Scientist: The target is a DUF5626 domain-containing protein from Lactobacillales.

Target sequence: MKKLVINFFVLGGGFFLNGHDTLASETKVNYDLNNHQLLETFTLEEQGEKVTITILDNSLFSRMPDKTYTVSKSKNNAWTISYKVNVKKNKITAAHSGQFTEIQGSFSNTSVKRHSDSLAIGKGSWKYRSATNVVQAKTTVSNNQLVIQ

Starting binder sequence: NLEKAERKFDSYADQFEEAMEEYEKNKDDDELGDEILEKFSDLATKLLSIAMTTPELFRRFVKLRKKA

Predicted structure:
Amino acid sequence: MKKLVINFFVLGGGFFLNGHDTLASETKVNYDLNNHQLLETFTLEEQGEKVTITILDNSLFSRMPDKTYTVSKSKNNAWTISYKVNVKKNKITAAHSGQFTEIQGSFSNTSVKRHSDSLAIGKGSWKYRSATNVVQAKTTVSNNQLVIQ
Amino acid sequence: NLEKAERKFDSYADQFEEAMEEYEKNKDDDELGDEILEKFSDLATKLLSIAMTTPELFRRFVKLRKKA
């Protein structure tokens, strides 16, 4: 999935692809909680940069009915933000197990937090050369979907 | 640095495979079995985070996941 570079996730080109329209300020992915593959990957372009979002259904690693998903967002050749969200009855019950990986630069002030029943955010300050930017992976639950941006 | 990412991936992948063996030996113990599955879940998140950096590591992650 990741090695299939499908720009239509960014440009809204095809309903035959797991992709989204991308605006300069908005990038989002919809992941159906009730009907999905255990590993789904979406490749987007944001301001000329490749952004990849991957969702792993962690049910492979649980004997319990609780649903856990790993949400990963990556900027090409720069950084990856990954964390787990627990979902029950279309509500986020926890956000945890954050991993912040840098190919370039460094992260500081990192956090993974459940903000509400419908919102979890993993974020950090990414410093590269002389610039520091807050980057994040936001997960919302809406209409039996995880929406990641 | 891609070499550093690959070394980290290899280390976590080895731990993942060791956890598979440990699970098979201990899966009938409810408490220990659940602890090992939680370790799997944590390792999978770490592996995926690193695997997102290159197509080669992502392919290796997919293969590793299928073994579990």

All structures and binding outcomes here are computed predictions, not measurements.

What does Phe16Met do in the binder's first helix?

Colleague: It is predicted to be very harmful. Binder Phe16 rests against target Phe61, and with methionine the complex has no reliable arrangement. A flexible chain may be a poor substitute for the aromatic ring. The starting sequence remains our working design.

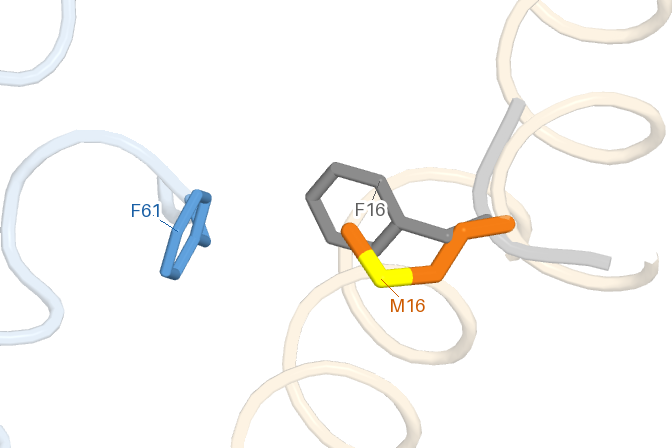
Phe16Met beside target Phe61, with the old side chain gray, the new one orange and the target blue. Dashes in these pictures mark polar contacts in a single prediction; the text follows the consensus of the predictions, so the two can differ.

Scientist: What about Ser49Thr in the second helix, with Phe61Leu in the binder's third?

Colleague: The pair is predicted to be very harmful. Ser49 hydrogen-bonds to target Ser82 and Thr101, while the binder's own Phe61 meets target Leu39. The variant cannot be placed with confidence, and either mutation could be responsible.

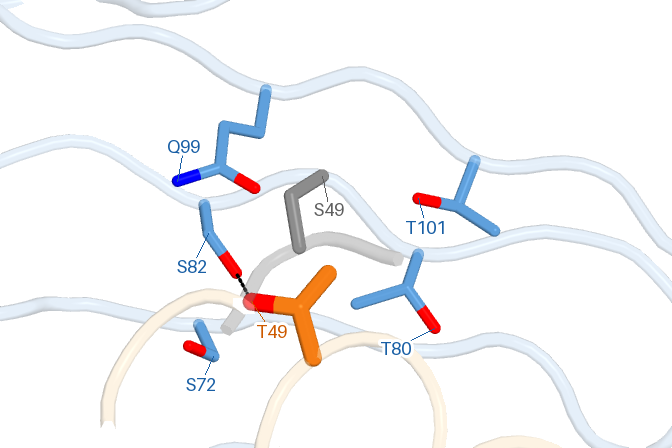
Ser49Thr near target Thr80, Ser82 and Thr101.

Scientist: And Ser49Thr alone?

Colleague: That is predicted to be harmful, though less so than the pair, and the binder's position is again uncertain. Threonine keeps a hydroxyl, but its branch close to the backbone may keep that group from aligning with target Ser82 and Thr101. The pair's larger loss suggests that Phe61Leu carries a cost of its own.

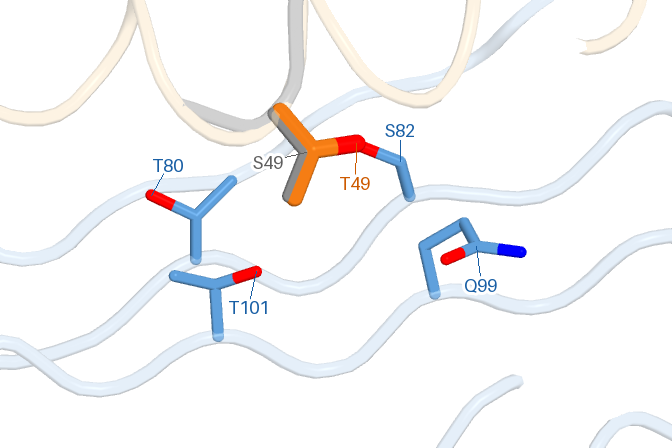
Ser49Thr with target Ser82, Gln99 and Thr101.

Scientist: How does Ser49Ala fare alongside Arg60Lys in the third helix?

Colleague: The prediction is that they are harmful together, and no dependable complex emerges. Binder Arg60 has no steady target contact, so the loss of serine's hydrogen-bonding hydroxyl is the likelier cause, though this pair cannot establish that.

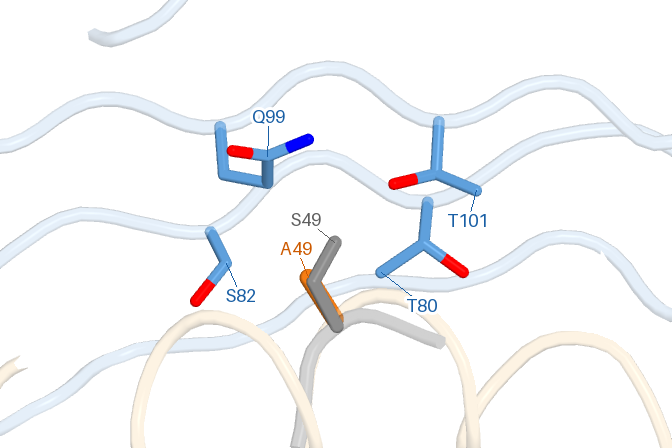
Ser49Ala facing target Thr80, Ser82 and Thr101.

Scientist: Suppose the second helix takes Ser41Asp and Thr53Leu.

Colleague: Together they are predicted to be very harmful. Ser41 hydrogen-bonds to target Asn58 and Lys84 and touches target Phe61, while Thr53 lies against target Ile103. One mutation adds charge and the other nonpolar bulk, but this variant cannot separate their effects and yields no trustworthy structure.

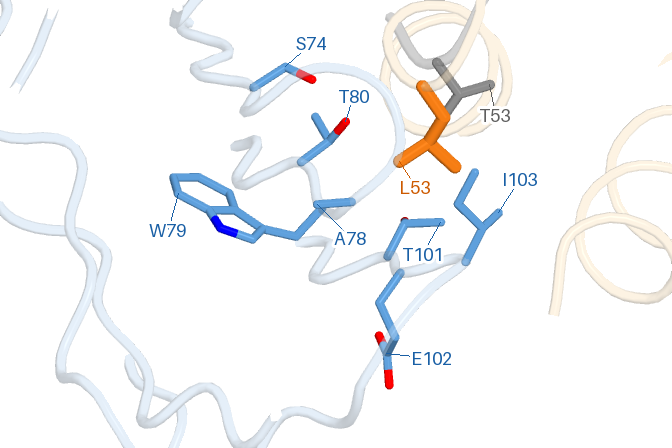
Thr53Leu among target Trp79, Thr101 and Ile103.

Scientist: What happens with Asp34Arg and Lys46Thr, on that same helix?

Colleague: This variant is predicted to be harmful, with no settled placement. Asp34 forms a salt bridge with target Arg63, and Lys46 lies along target Gln99. Arginine would bring like charges together, and threonine may lack lysine's reach; either could matter.

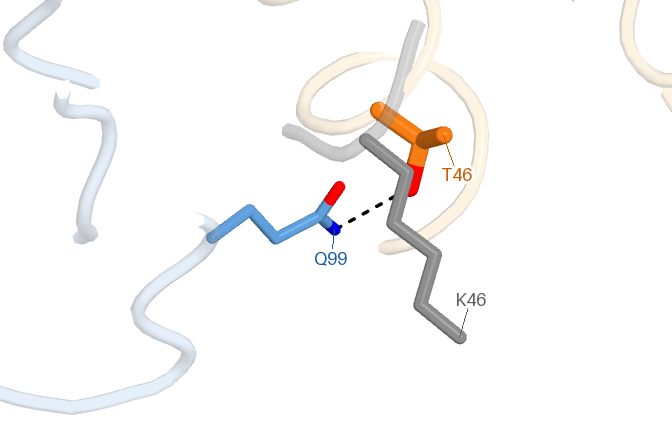
Lys46Thr beside target Gln99.

Scientist: What about Ala51Glu, toward the end of the second helix?

Colleague: It is predicted to be strongly harmful. Binder Ala51 has no consistent partner on the target and the variant has no clear binding position, so the contacts do not explain the result. A larger, charged side chain might disturb the binder's own packing.

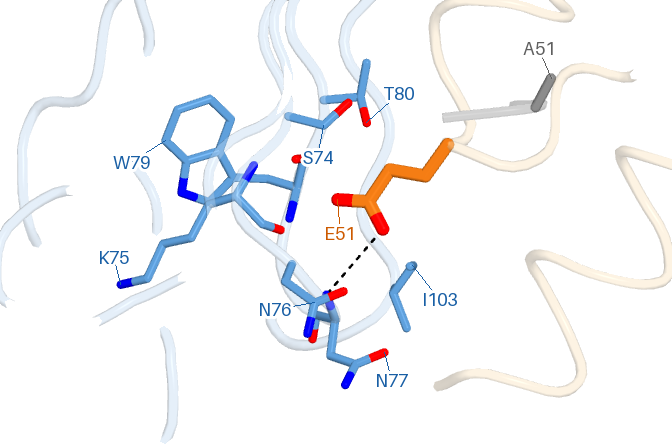
Ala51Glu near target Ser74, Asn77 and Trp79.

Scientist: And Lys46Gln by itself?

Colleague: That mutation is predicted to be harmful. The binder's placement becomes uncertain, so I cannot say what replaces the contact with target Gln99. Lysine's length or positive charge may be useful here.

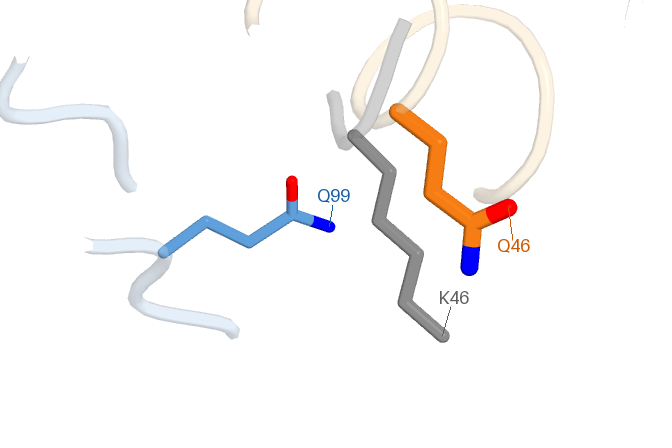
Lys46Gln next to target Gln99.

Scientist: How about Asp34Glu, which keeps the negative charge?

Colleague: Glutamate is predicted to be harmful. It lies against target Arg63 and hydrogen-bonds to its backbone, but the salt bridge is gone. Elsewhere, binder Arg65 loses touch with target Leu60. The extra carbon seems to put the charge in a less useful place.

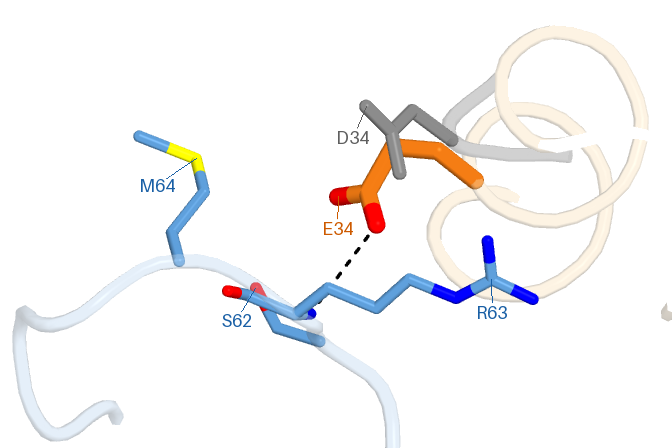
Asp34Glu beside target Ser62, Arg63 and Met64.

Scientist: Back at binder position 49, what does Ser49Gly do?

Colleague: It is predicted to be harmful, and the complex is poorly defined. Glycine has no side chain to hydrogen-bond with target Ser82 and Thr101, and its flexibility may also loosen the helix.

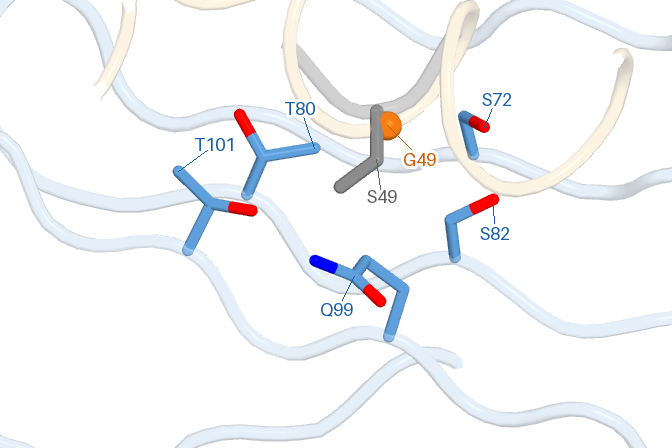
Ser49Gly opposite target Thr80, Ser82 and Thr101.

Scientist: And Ser49Ala on its own?

Colleague: Alone, it is predicted to be very harmful, with no convincing placement. Alanine suits a helix well, which points to the missing hydroxyl and its bonds to target Ser82 and Thr101 as the problem. The contacts do not reveal why the loss is milder alongside Arg60Lys.

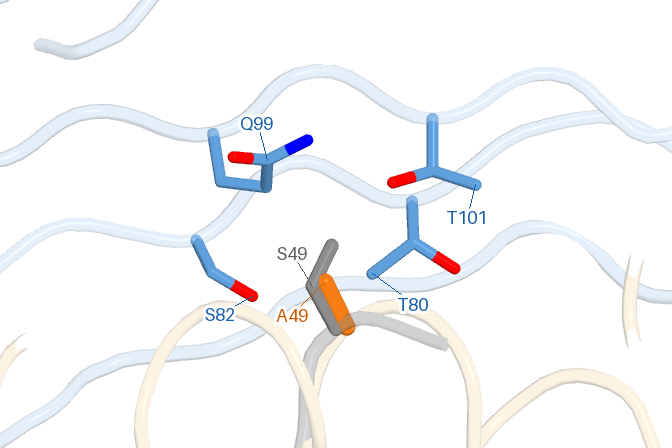
Ser49Ala near target Ser82, Gln99 and Thr101.

Scientist: What does Thr53Leu do without Ser41Asp?

Colleague: It is predicted to be very helpful, and it enters the working design. Threonine meets only target Ile103, whereas leucine also reaches target Trp79, Thr101 and Glu102, and its backbone hydrogen-bonds to that of target Asn77. Binder Ser49 gains a backbone hydrogen bond with target Thr101 too. The larger nonpolar side chain appears to fill this patch better, which implicates Ser41Asp in the earlier pair's loss.

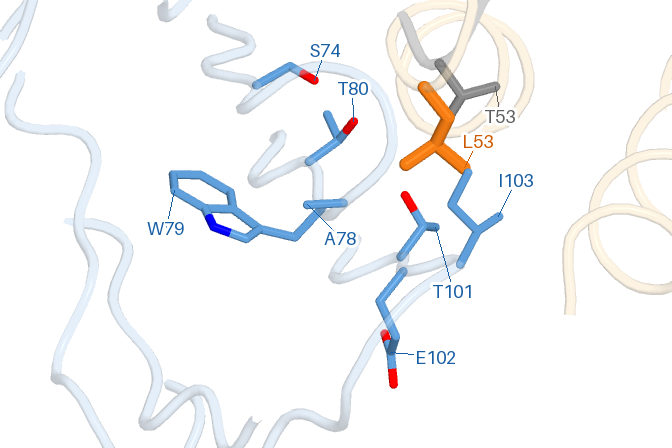
Thr53Leu with target Trp79, Thr101, Glu102 and Ile103.

Scientist: From there, what about Phe61Met and Arg65Val in the binder's third helix?

Colleague: The combination is predicted to be severely harmful. Binder Phe61 rests on target Leu39, but methionine finds no lasting contact. Arg65 only grazes target Leu38 in the working design, and valine just brushes target Leu4 and Ile6. Farther away, Ser49 loses its hydrogen bond to target Ser82 and its backbone bond with target Thr101, and Leu53 leaves target Glu102. The pair may shift how the whole binder sits.

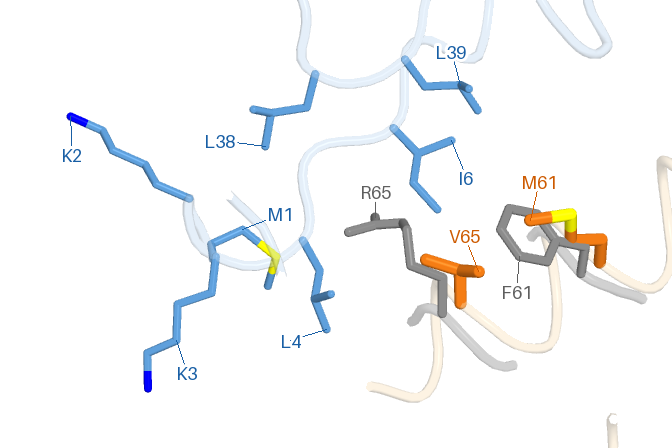
Arg65Val and Phe61Met near target Leu4, Ile6, Leu38 and Leu39.

Scientist: How does Leu48Phe fare in the second helix?

Colleague: Phenylalanine there is predicted to be very harmful. Leu48 sits against target Thr54 and Ser72, both in strands, and the variant finds no reliable fit. A rigid ring may be too bulky for the space between helix and sheet.

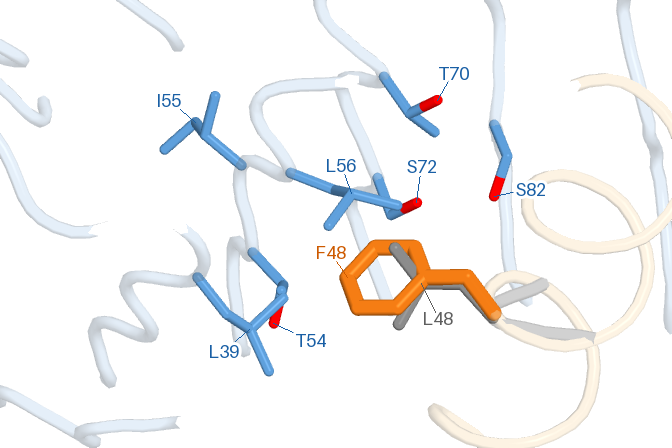
Leu48Phe laid onto the working design's pose, near target Thr54, Thr70 and Ser72.

Scientist: What about Tyr23Glu in the first helix, with Arg65Gln?

Colleague: They are predicted to be harmless but bring no gain, so neither is kept. Tyr23 hydrogen-bonds to target Arg63; glutamate does not, and binder Lys27 also loses its backbone bond to that arginine. Meanwhile Gln65 makes fuller contact with target Leu38, and binder Thr45 picks up target Lys84. These gains and losses may cancel.

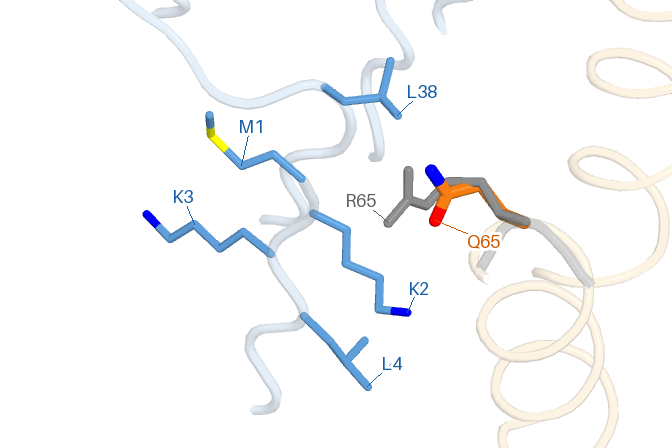
Arg65Gln near target Leu4 and Leu38.

Scientist: And Phe40Met in the second helix?

Colleague: This one is predicted to be helpful and joins the working design. Both side chains lie against target Phe61. Elsewhere, binder Arg65 gains contact with target Leu39, while Leu53 loses target Thr101. That exchange does not clearly explain the benefit, though methionine may adapt more easily around the target's ring. The same substitution is predicted to be very harmful at binder position 16, so sharing a partner does not mean sharing a preference.

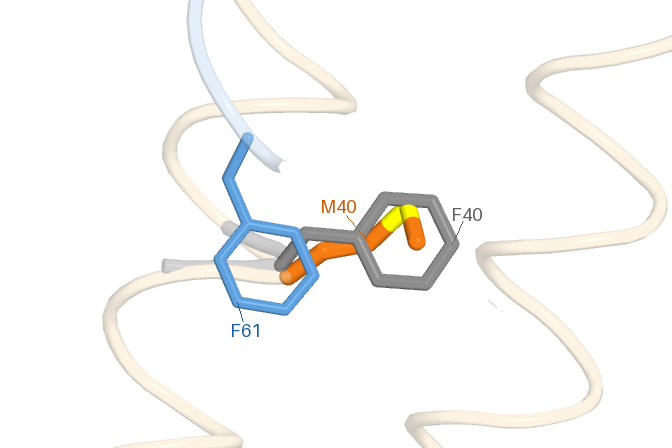
Phe40Met beside target Phe61.

Scientist: Suppose Leu37Ser in the second helix comes with Arg65Leu in the third.

Colleague: The pair is predicted to be helpful, and both mutations are carried forward. Leu37 lies across target Phe61, Ser62 and Arg63, whereas serine hydrogen-bonds to the backbone of target Phe61. Leu65 trades arginine's contact with target Leu39 for target Leu4 and Phe61, plausible partners for a nonpolar side chain. Binder Thr45, Leu48 and Leu53 also gain contacts with target Lys84, Thr70 and Thr101, respectively. Neither mutation can be credited alone.

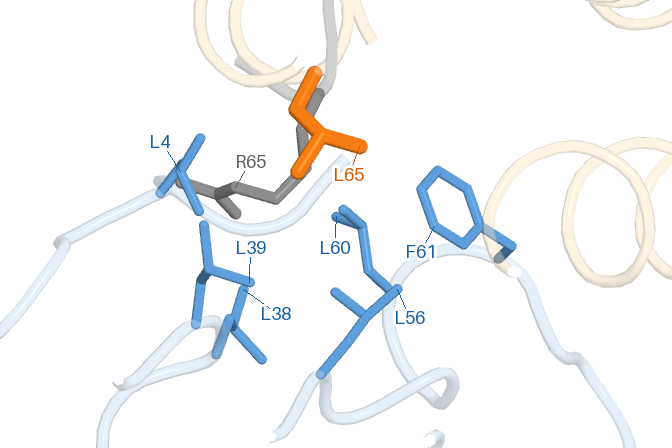
Arg65Leu among target Leu4, Leu39 and Phe61.

Scientist: What does Ser49His do in this working design?

Colleague: It is predicted to be harmless, with no clear advantage, so serine stays. Histidine keeps the side-chain hydrogen bonds to target Ser82 and Thr101 and spreads across their neighbors, including Ile81 and Phe100, though the backbone bonds with target Thr80 and Thr101 disappear. Binder Phe58 gains target Leu39, but binder Leu2 loses target Ile103, and Met52 loses target Ile53 and a backbone bond with target Ser74. Reaching the two polar partners seems to matter more here than being small.

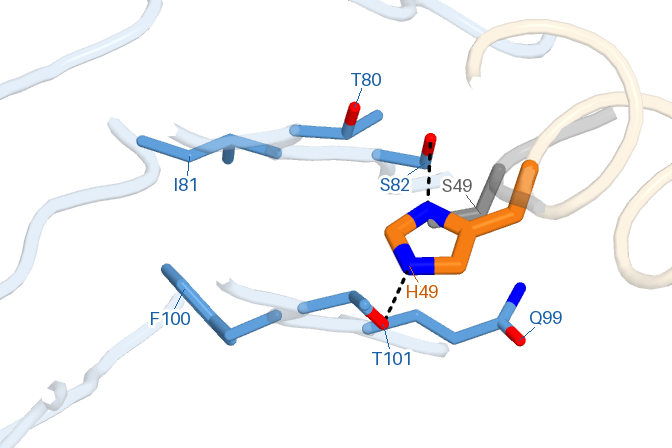
Ser49His with target Ile81, Ser82, Phe100 and Thr101.

Scientist: And Ser41His with Leu48Thr, both in the second helix?

Colleague: That variant is predicted to be very harmful. His41 touches target Asn58, Phe61 and Ser62 and keeps a backbone bond with Asn58, but lacks serine's side-chain hydrogen bonds to target Asn58 and Lys84. Thr48 only skims the surface around target Thr54, Thr70 and Ser72, where leucine sits snugly. Binder Ser49 also loses its bond to target Ser82. Either mutation could account for the damage.

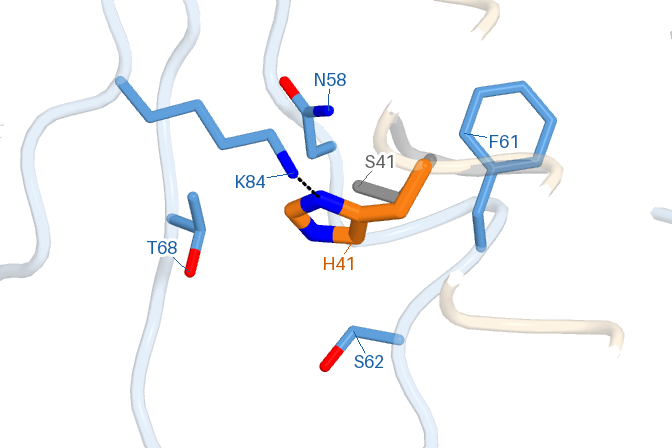
Ser41His near target Asn58, Phe61, Ser62 and Lys84.

Scientist: Which design comes out best overall?

Colleague: The one carrying Leu37Ser, Phe40Met, Thr53Leu and Arg65Leu. It is predicted to be far better than the start, with a confidently modelled interface.

Final binder sequence: NLEKAERKFDSYADQFEEAMEEYEKNKDDDELGDEISEKMSDLATKLLSIAMLTPELFRRFVKLLKKA

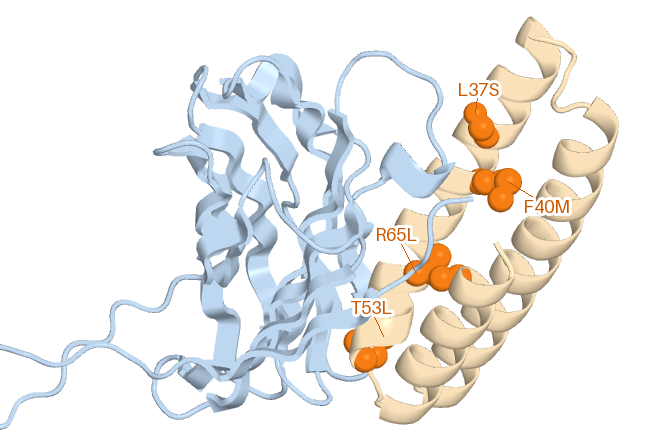
The final complex, with the target pale blue, the binder pale orange and the side chains that differ from the start as orange spheres.

Scientist: So what does this target want from a binder?

Colleague: The predictions favor a second helix laid across the target's strands, with nonpolar Leu48 and Met52 around target Thr54 and Ser72, and Leu53 against target Trp79 and Ile103. Target Phe61 is another focus, surrounded by the binder's aromatic Phe16, flexible Met40, small Ala44 and Leu65. Leu65 and Ser37 are supported only as a pair.

They also favor precisely placed polar groups: Asp34 for target Arg63, Ser41 for target Asn58 and Lys84, a long Lys46 along target Gln99, and serine or histidine at position 49 for target Ser82 and Thr101.

On the binder, the predictions argue against glycine, alanine or threonine at 49, methionine at 16, glutamine at 46, phenylalanine at 48, and glutamate at 34 or 51. Replacing binder Ser41 or Phe61 also looks risky, although that evidence comes only from paired mutations.